User: The target is the Thoeris protein ThsB TIR-like domain-containing protein from Methanobacteriaceae.

Target sequence: MFESESRLYDIFISHIGQNEEEYNTFTEKLAAAHDFEFKNYGILEKDKITGEELQEQIMPVGIVIILSGLYNKYKDIIKKQIDIANKLEKPIIVIRPYGMENVPPELEEAAVDIIGWNAPCIVDAIVENYLE

Starting minibinder: EEEEEEEERRRRRIRRAERQVVRFLVRNLRRGRYRFRFGGYSKGLNFLRRRLARAMGIPIDSPRFQSIFNFLIEIAAIRRRLRELEERLQ

Structure prediction before any mutation:
Amino acid sequence: MFESESRLYDIFISHIGQNEEEYNTFTEKLAAAHDFEFKNYGILEKDKITGEELQEQIMPVGIVIILSGLYNKYKDIIKKQIDIANKLEKPIIVIRPYGMENVPPELEEAAVDIIGWNAPCIVDAIVENYLE
Amino acid sequence: EEEEEEEERRRRRIRRAERQVVRFLVRNLRRGRYRFRFGGYSKGLNFLRRRLARAMGIPIDSPRFQSIFNFLIEIAAIRRRLRELEERLQ
Repeated sequence: MFESESRLYDIFISHIGQNEEEYNTFTEKLAAAHDFEFKNYGILEKDKITGEELQEQIMPVGIVIILSGLYNKYKDIIKKQIDIANKLEKPIIVIRPYGMENVPPELEEAAVDIIGWNAPCIVDAIVENYLE
Repeated sequence: EEEEEEEERRRRRIRRAERQVVRFLVRNLRRGRYRFRFGGYSKGLNFLRRRLARAMGIPIDSPRFQSIFNFLIEIAAIRRRLRELEERLQ
């Protein structure tokens, strides 16, 4: 039997508890992707970036997306999200910053896949690595 | 009937897990082999290895699993060589 392509994917996209240009651009790009439906469990509120709150956001998802550009700029808060994803045994995909080919070694170490800013490739990586 | 459906789901999980391991290895092979990080495999690769071992029902530290993983390394090396040849022909 075929794997269904018309399912809702529960995802967590790394964030800093507020609007941020790279985060907003990425989520808009993913929302525009053809034949892909998802729910982003990240809550963009400053009081939702504590360890307990982040764990609640990550627990229900099948995949965690780490934006390498956010890690570079906000290392401590994004590292916390990586640590939680590891503790909860969630697969991590890492998105390279636009125009960059390398990511920090810690992200390279954690990732099951590292993808550039290409919507079809990102969707494929999500579908392929999703933890049901 | 029920057993047939469960076996097909299991086979799909195995195929997906194998594909993910091979994809990772194709990306990360250097000179036809995977290089250690911090004296072992990366957390990402170990996640994929554990997922595969679990899907197959084989202990990850068993000789049988290591033999399977070694085959996947060789498959990834062949795929990398084929991609390199195709690029030169263009």

All structures and binding changes here are a computational model's predictions, not measurements.

The first design is Q20Y, in the binder's first helix, where Q20 rests against target E128 and N129. What happens?

Reply: The modelled interaction gets much weaker, and the binder has no reliable placement on the target. Tyrosine's ring may be too bulky for a spot that accommodates a slim, polar glutamine. The starting design remains the current lead.

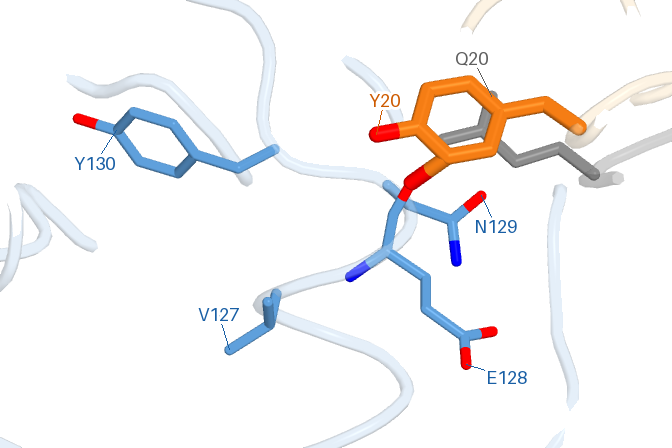
Q20Y is shown with the old side chain in gray, the new one in orange, and target V127, E128, N129 and Y130 in blue. In every panel, a dashed line is a polar contact in that particular model; the text goes by what most predictions agree on, which may be fewer bonds.

User: Binder E8, earlier in that helix, has no consistent contact with the target. What does E8Q do?

Reply: Predicted binding stays about the same, so the swap is not kept. Q8 finds no steady partner either, which suggests that charge matters little here. Elsewhere, binder R35 gains a salt bridge to target E108, without evident benefit.

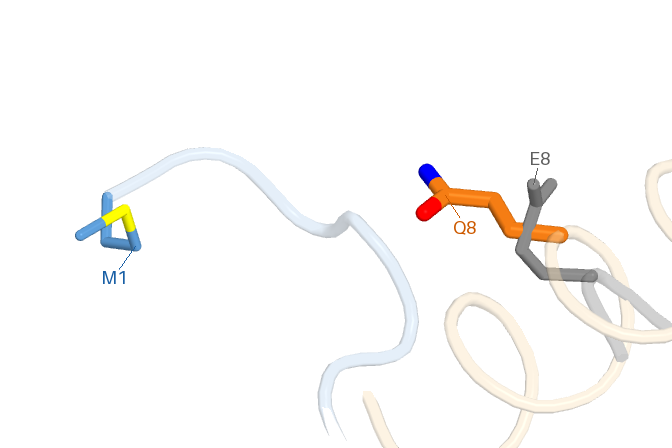
E8Q is shown with target M1.

User: What about S42A? This binder loop serine lies against target E109.

Reply: It weakens the modelled interaction, and the pose is too uncertain to assign new contacts. Alanine lacks serine's hydroxyl, which may help organize the start of the binder's second helix, immediately after it.

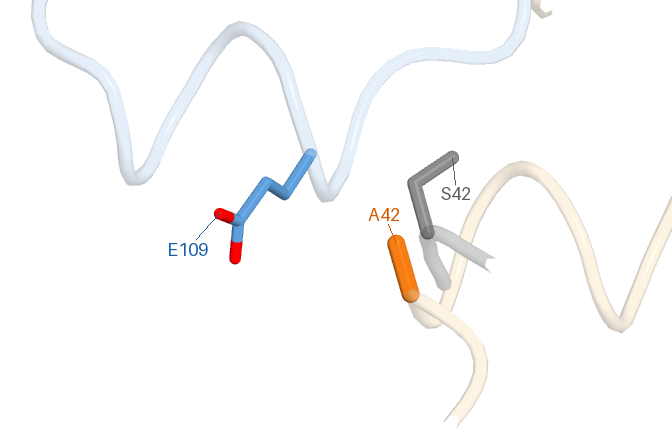
S42A is shown with target E109.

User: R23, in the binder's first helix, only grazes target D113. How does R23F fare?

Reply: The predicted interaction is far weaker, with no dependable bound arrangement. The faint original contact does not explain so large a loss, though replacing a positive charge with an oily ring plausibly suits this acidic surface poorly.

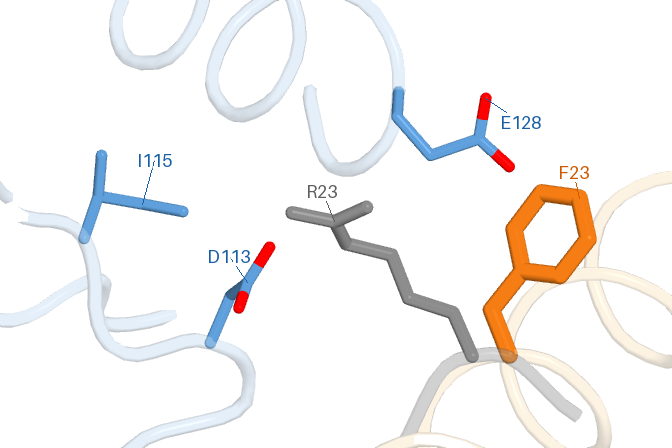
R23F is shown with target D113, I115 and E128.

User: F38K changes a binder loop residue with no lasting target contact. What is the result?

Reply: There is no real change in modelled binding, and the current lead stands. K38 also stays unengaged, probably explaining the tolerance. Binder R23 now meets target E128, and binder F47 meets target E89.

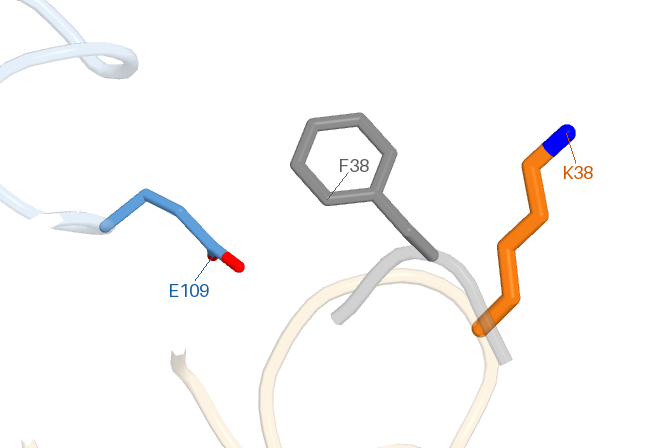
F38K is shown with target E109.

User: In the binder's second helix, R51 hydrogen-bonds to the backbone of target N129 and Y130. What does R51T do?

Reply: The modelled interaction gets stronger, and this design becomes the current lead. T51 itself makes no steady contact. However, binder R16 gains a hydrogen bond to the backbone of target Y130, while binder R23 and F47 settle against target E128 and E89, respectively. The latter contacts also appear with F38K, to no advantage, so a likelier explanation is that removing the long arginine gives R16 better access to the target backbone.

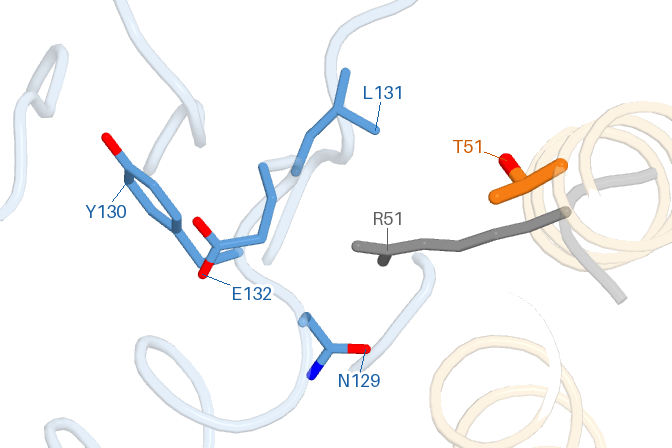
R51T is shown with target N129, Y130, L131 and E132.

User: With R51T carried forward, the next swap is R27Y. R27, in the binder's first helix, lies against target D113 and forms a salt bridge with it. What follows?

Reply: Predicted strength is essentially unchanged, so arginine stays. Y27 only brushes D113, which suggests that this salt bridge contributes little overall.

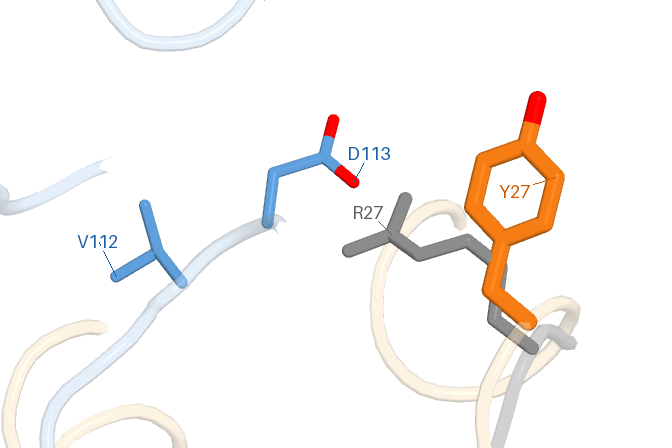
R27Y is shown with target V112 and D113.

User: Binder R16, in the same helix, hydrogen-bonds to the backbone of target V127, E128 and Y130. How about R16Y?

Reply: This design has a much weaker modelled interaction and no trustworthy pose. Arginine's guanidinium group can donate hydrogen bonds to several backbone carbonyls at once, an arrangement that tyrosine's hydroxyl probably cannot reproduce.

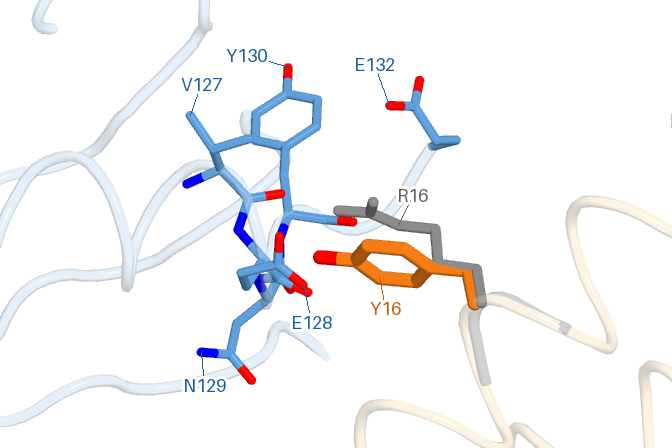
R16Y is laid onto the earlier design's pose, with target V127, E128, N129, Y130 and E132.

User: R50, in the binder's second helix, makes marginal contact with target E89. What comes of R50F?

Reply: The modelled interaction holds about level, and the swap is not adopted. F50 has no stable target contact, so it seems that little is lost with the charge and little gained with the ring.

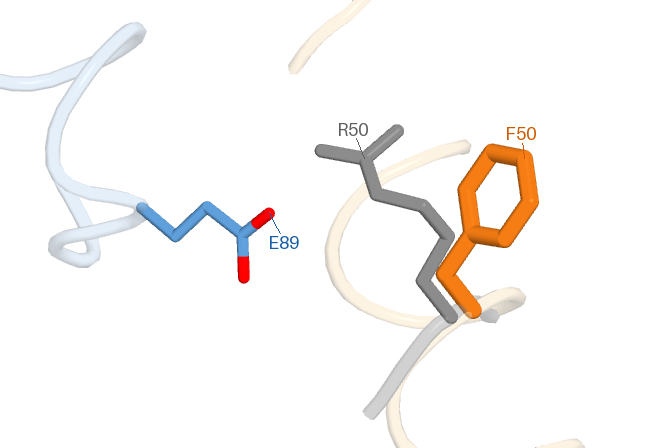
R50F is shown with target E89.

User: Nearby, binder L48 nestles against target V112. What does L48F do?

Reply: Predicted binding weakens sharply, and the model cannot place the binder with confidence. Both side chains are hydrophobic, so shape is the likely problem: a broad, rigid ring may not fit where leucine meets the valine.

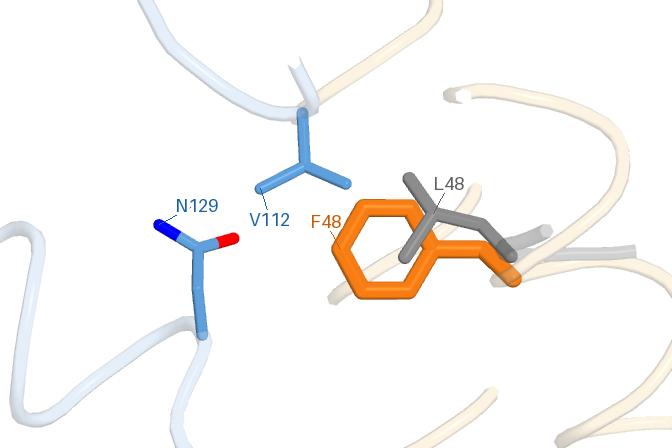
L48F is shown with target V112 and N129.

User: R19H alters a residue in the binder's first helix that now only skims target E128. How does it compare?

Reply: It comes out about even with the current lead in predicted strength, and is not carried forward. H19 hydrogen-bonds to E128, and binder R33 comes to rest on target E108. New contacts apparently need not bring a net gain.

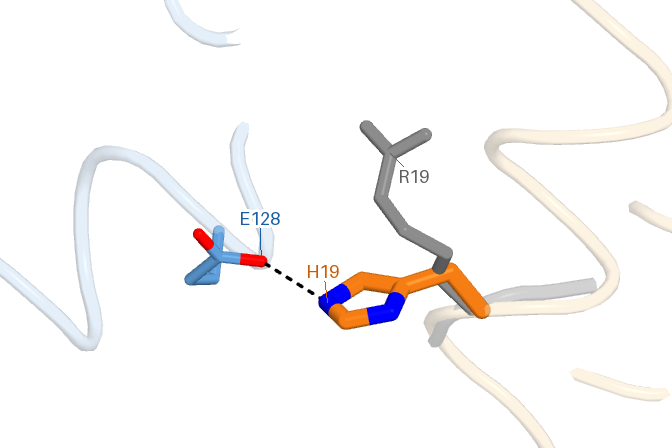
R19H is shown with target E128.

User: F47, in the binder's second helix, sits against target E89, K90 and P91. What happens with F47L?

Reply: The modelled interaction becomes much stronger, making this the current lead, with both R51T and F47L. L47 still touches E89 and P91 but no longer K90. The smaller hydrophobic side chain may fit this target loop more comfortably and let the binder seat better. Binder R33 also gains contact with target E108, though that happens without benefit in R19H.

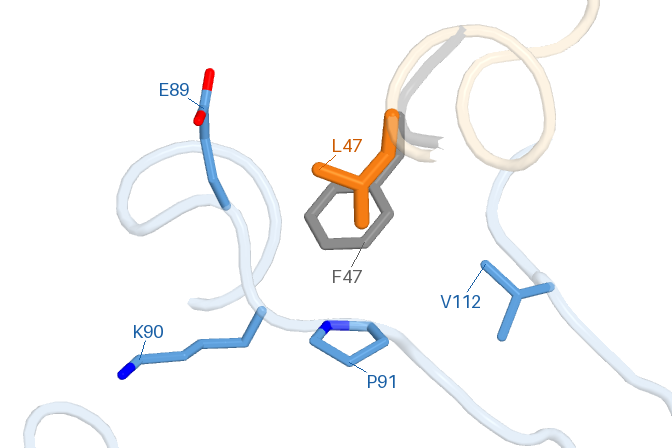
F47L is shown with target E89, K90, P91 and V112.

User: Starting from that leucine, which contacts target E89 and P91, what does L47M do?

Reply: The interaction is predicted to get weaker, so leucine stays. M47 touches E89, K90 and P91, as phenylalanine does, and binder R54 loses its salt bridge to E89. Both side chains that reach K90 fare worse than leucine, suggesting that extra reach disturbs the fit along this loop.

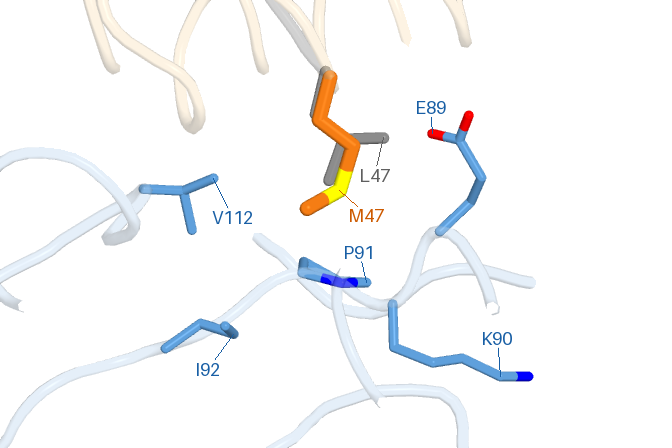
L47M is shown with target E89, K90, P91, I92 and V112.

User: K43 begins the binder's second helix. It leans on target E109, and their backbones share a hydrogen bond. What about K43P?

Reply: The result is a far weaker modelled interaction. P43 makes only glancing contact with target N86 and E109, and binder R23 loses its salt bridge to target D124. Proline has no backbone NH to donate and restricts the chain's geometry, either of which could explain why the hydrogen bond to E109 disappears.

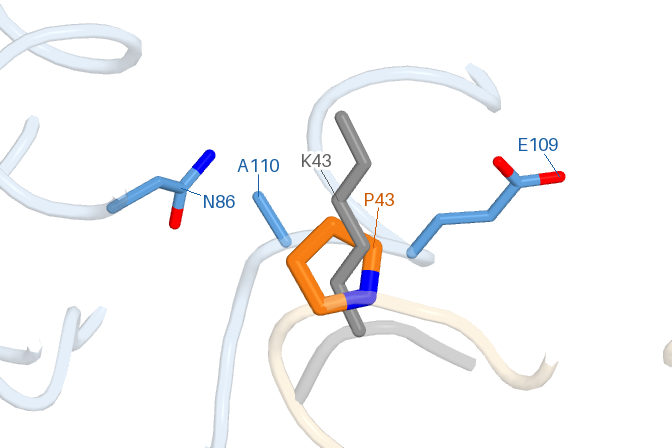
K43P is shown with target N86, E109 and A110.

User: In the current lead, binder R23 forms salt bridges with target D113 and D124 and lies against E128. How does R23Y fare?

Reply: Modelled binding gets much weaker. Y23 keeps the E128 contact but cannot form the salt bridges. Together with R23F, this suggests that the acidic patch favors a flexible, positive side chain over an aromatic ring, with or without a hydroxyl.

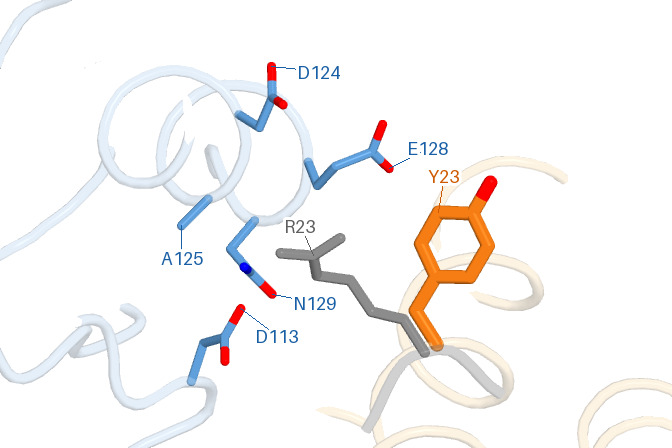
R23Y is shown with target D113, D124, A125, E128 and N129.

User: F36, in the binder's first strand, touches target E109. What is the effect of F36M?

Reply: The predicted interaction hardly changes, leaving the current lead in place. M36 has no persistent target contact. Binder R33 gives up its packing and salt bridge with target E108, while binder R37 gains a salt bridge there, so one arginine may compensate for the other.

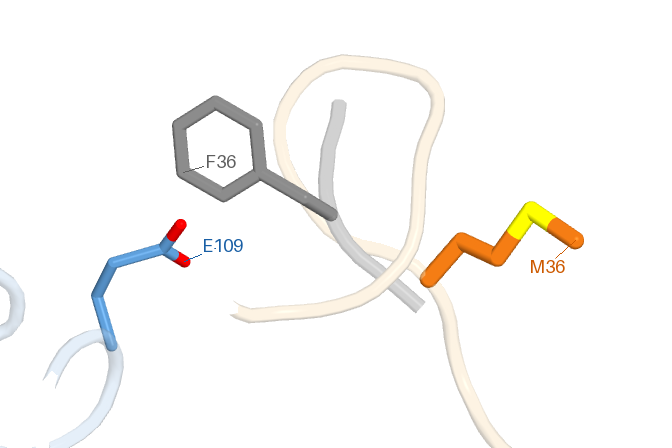
F36M is shown with target E109.

User: Binder R27 now hydrogen-bonds to the backbone of target I114, besides its packing and salt bridge with target D113. What does R27V do?

Reply: Computed binding is much the same, and the swap is set aside. The short valine keeps none of those contacts. As with R27Y, the arginine looks dispensable, perhaps because its polar contacts only just repay the cost of shedding water.

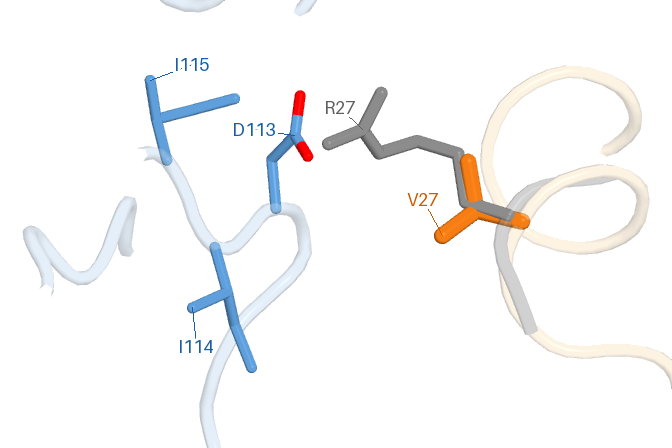
R27V is shown with target D113, I114 and I115.

User: F24, in the binder's first helix, presses against target V112. What happens with F24L?

Reply: The modelled interaction weakens greatly, and no clear binding pose emerges. Leucine is still hydrophobic, but it may lack the reach and broad face needed to cover V112 from this position.

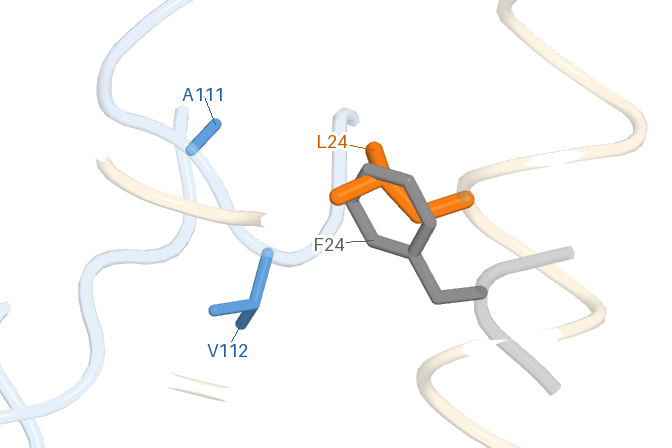
F24L is shown with target A111 and V112.

User: Which design is best overall?

Reply: It is the one carrying R51T and F47L. Its predicted interaction is much stronger than the starting design's, with moderate confidence in the modelled interface.

Final sequence: EEEEEEEERRRRRIRRAERQVVRFLVRNLRRGRYRFRFGGYSKGLNLLRRTLARAMGIPIDSPRFQSIFNFLIEIAAIRRRLRELEERLQ

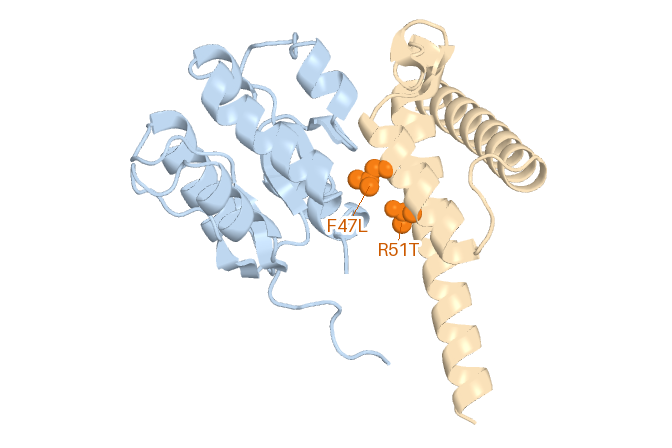
The whole final complex is shown with the target in pale blue, the binder in pale orange, and side chains that differ from the start as orange spheres.

User: What does this target want from a binder?

Reply: The predictions favor closely fitted hydrophobic side chains: binder F24 and L48 against target V112, and binder L47 against target E89 and P91. Size preferences are local, since leucine beats phenylalanine at 47 and 48 but loses to it at 24.

Around these, they favor binder R16 and Q20 for hydrogen bonds to the target backbone near E128, and binder R23 for salt bridges to target D113 and D124. Target E109 is best met by serine at binder position 42 and by backbone hydrogen bonds from binder K43 and G44. At binder position 51, a short threonine is preferred to arginine, while positions 8, 19, 27, 36, 38 and 50 tolerate the swaps tried.

To preserve predicted binding, avoid aromatic rings at binder positions 16, 20, 23 and 48, longer side chains than leucine at 47, trimming F24 or S42, and proline at 43.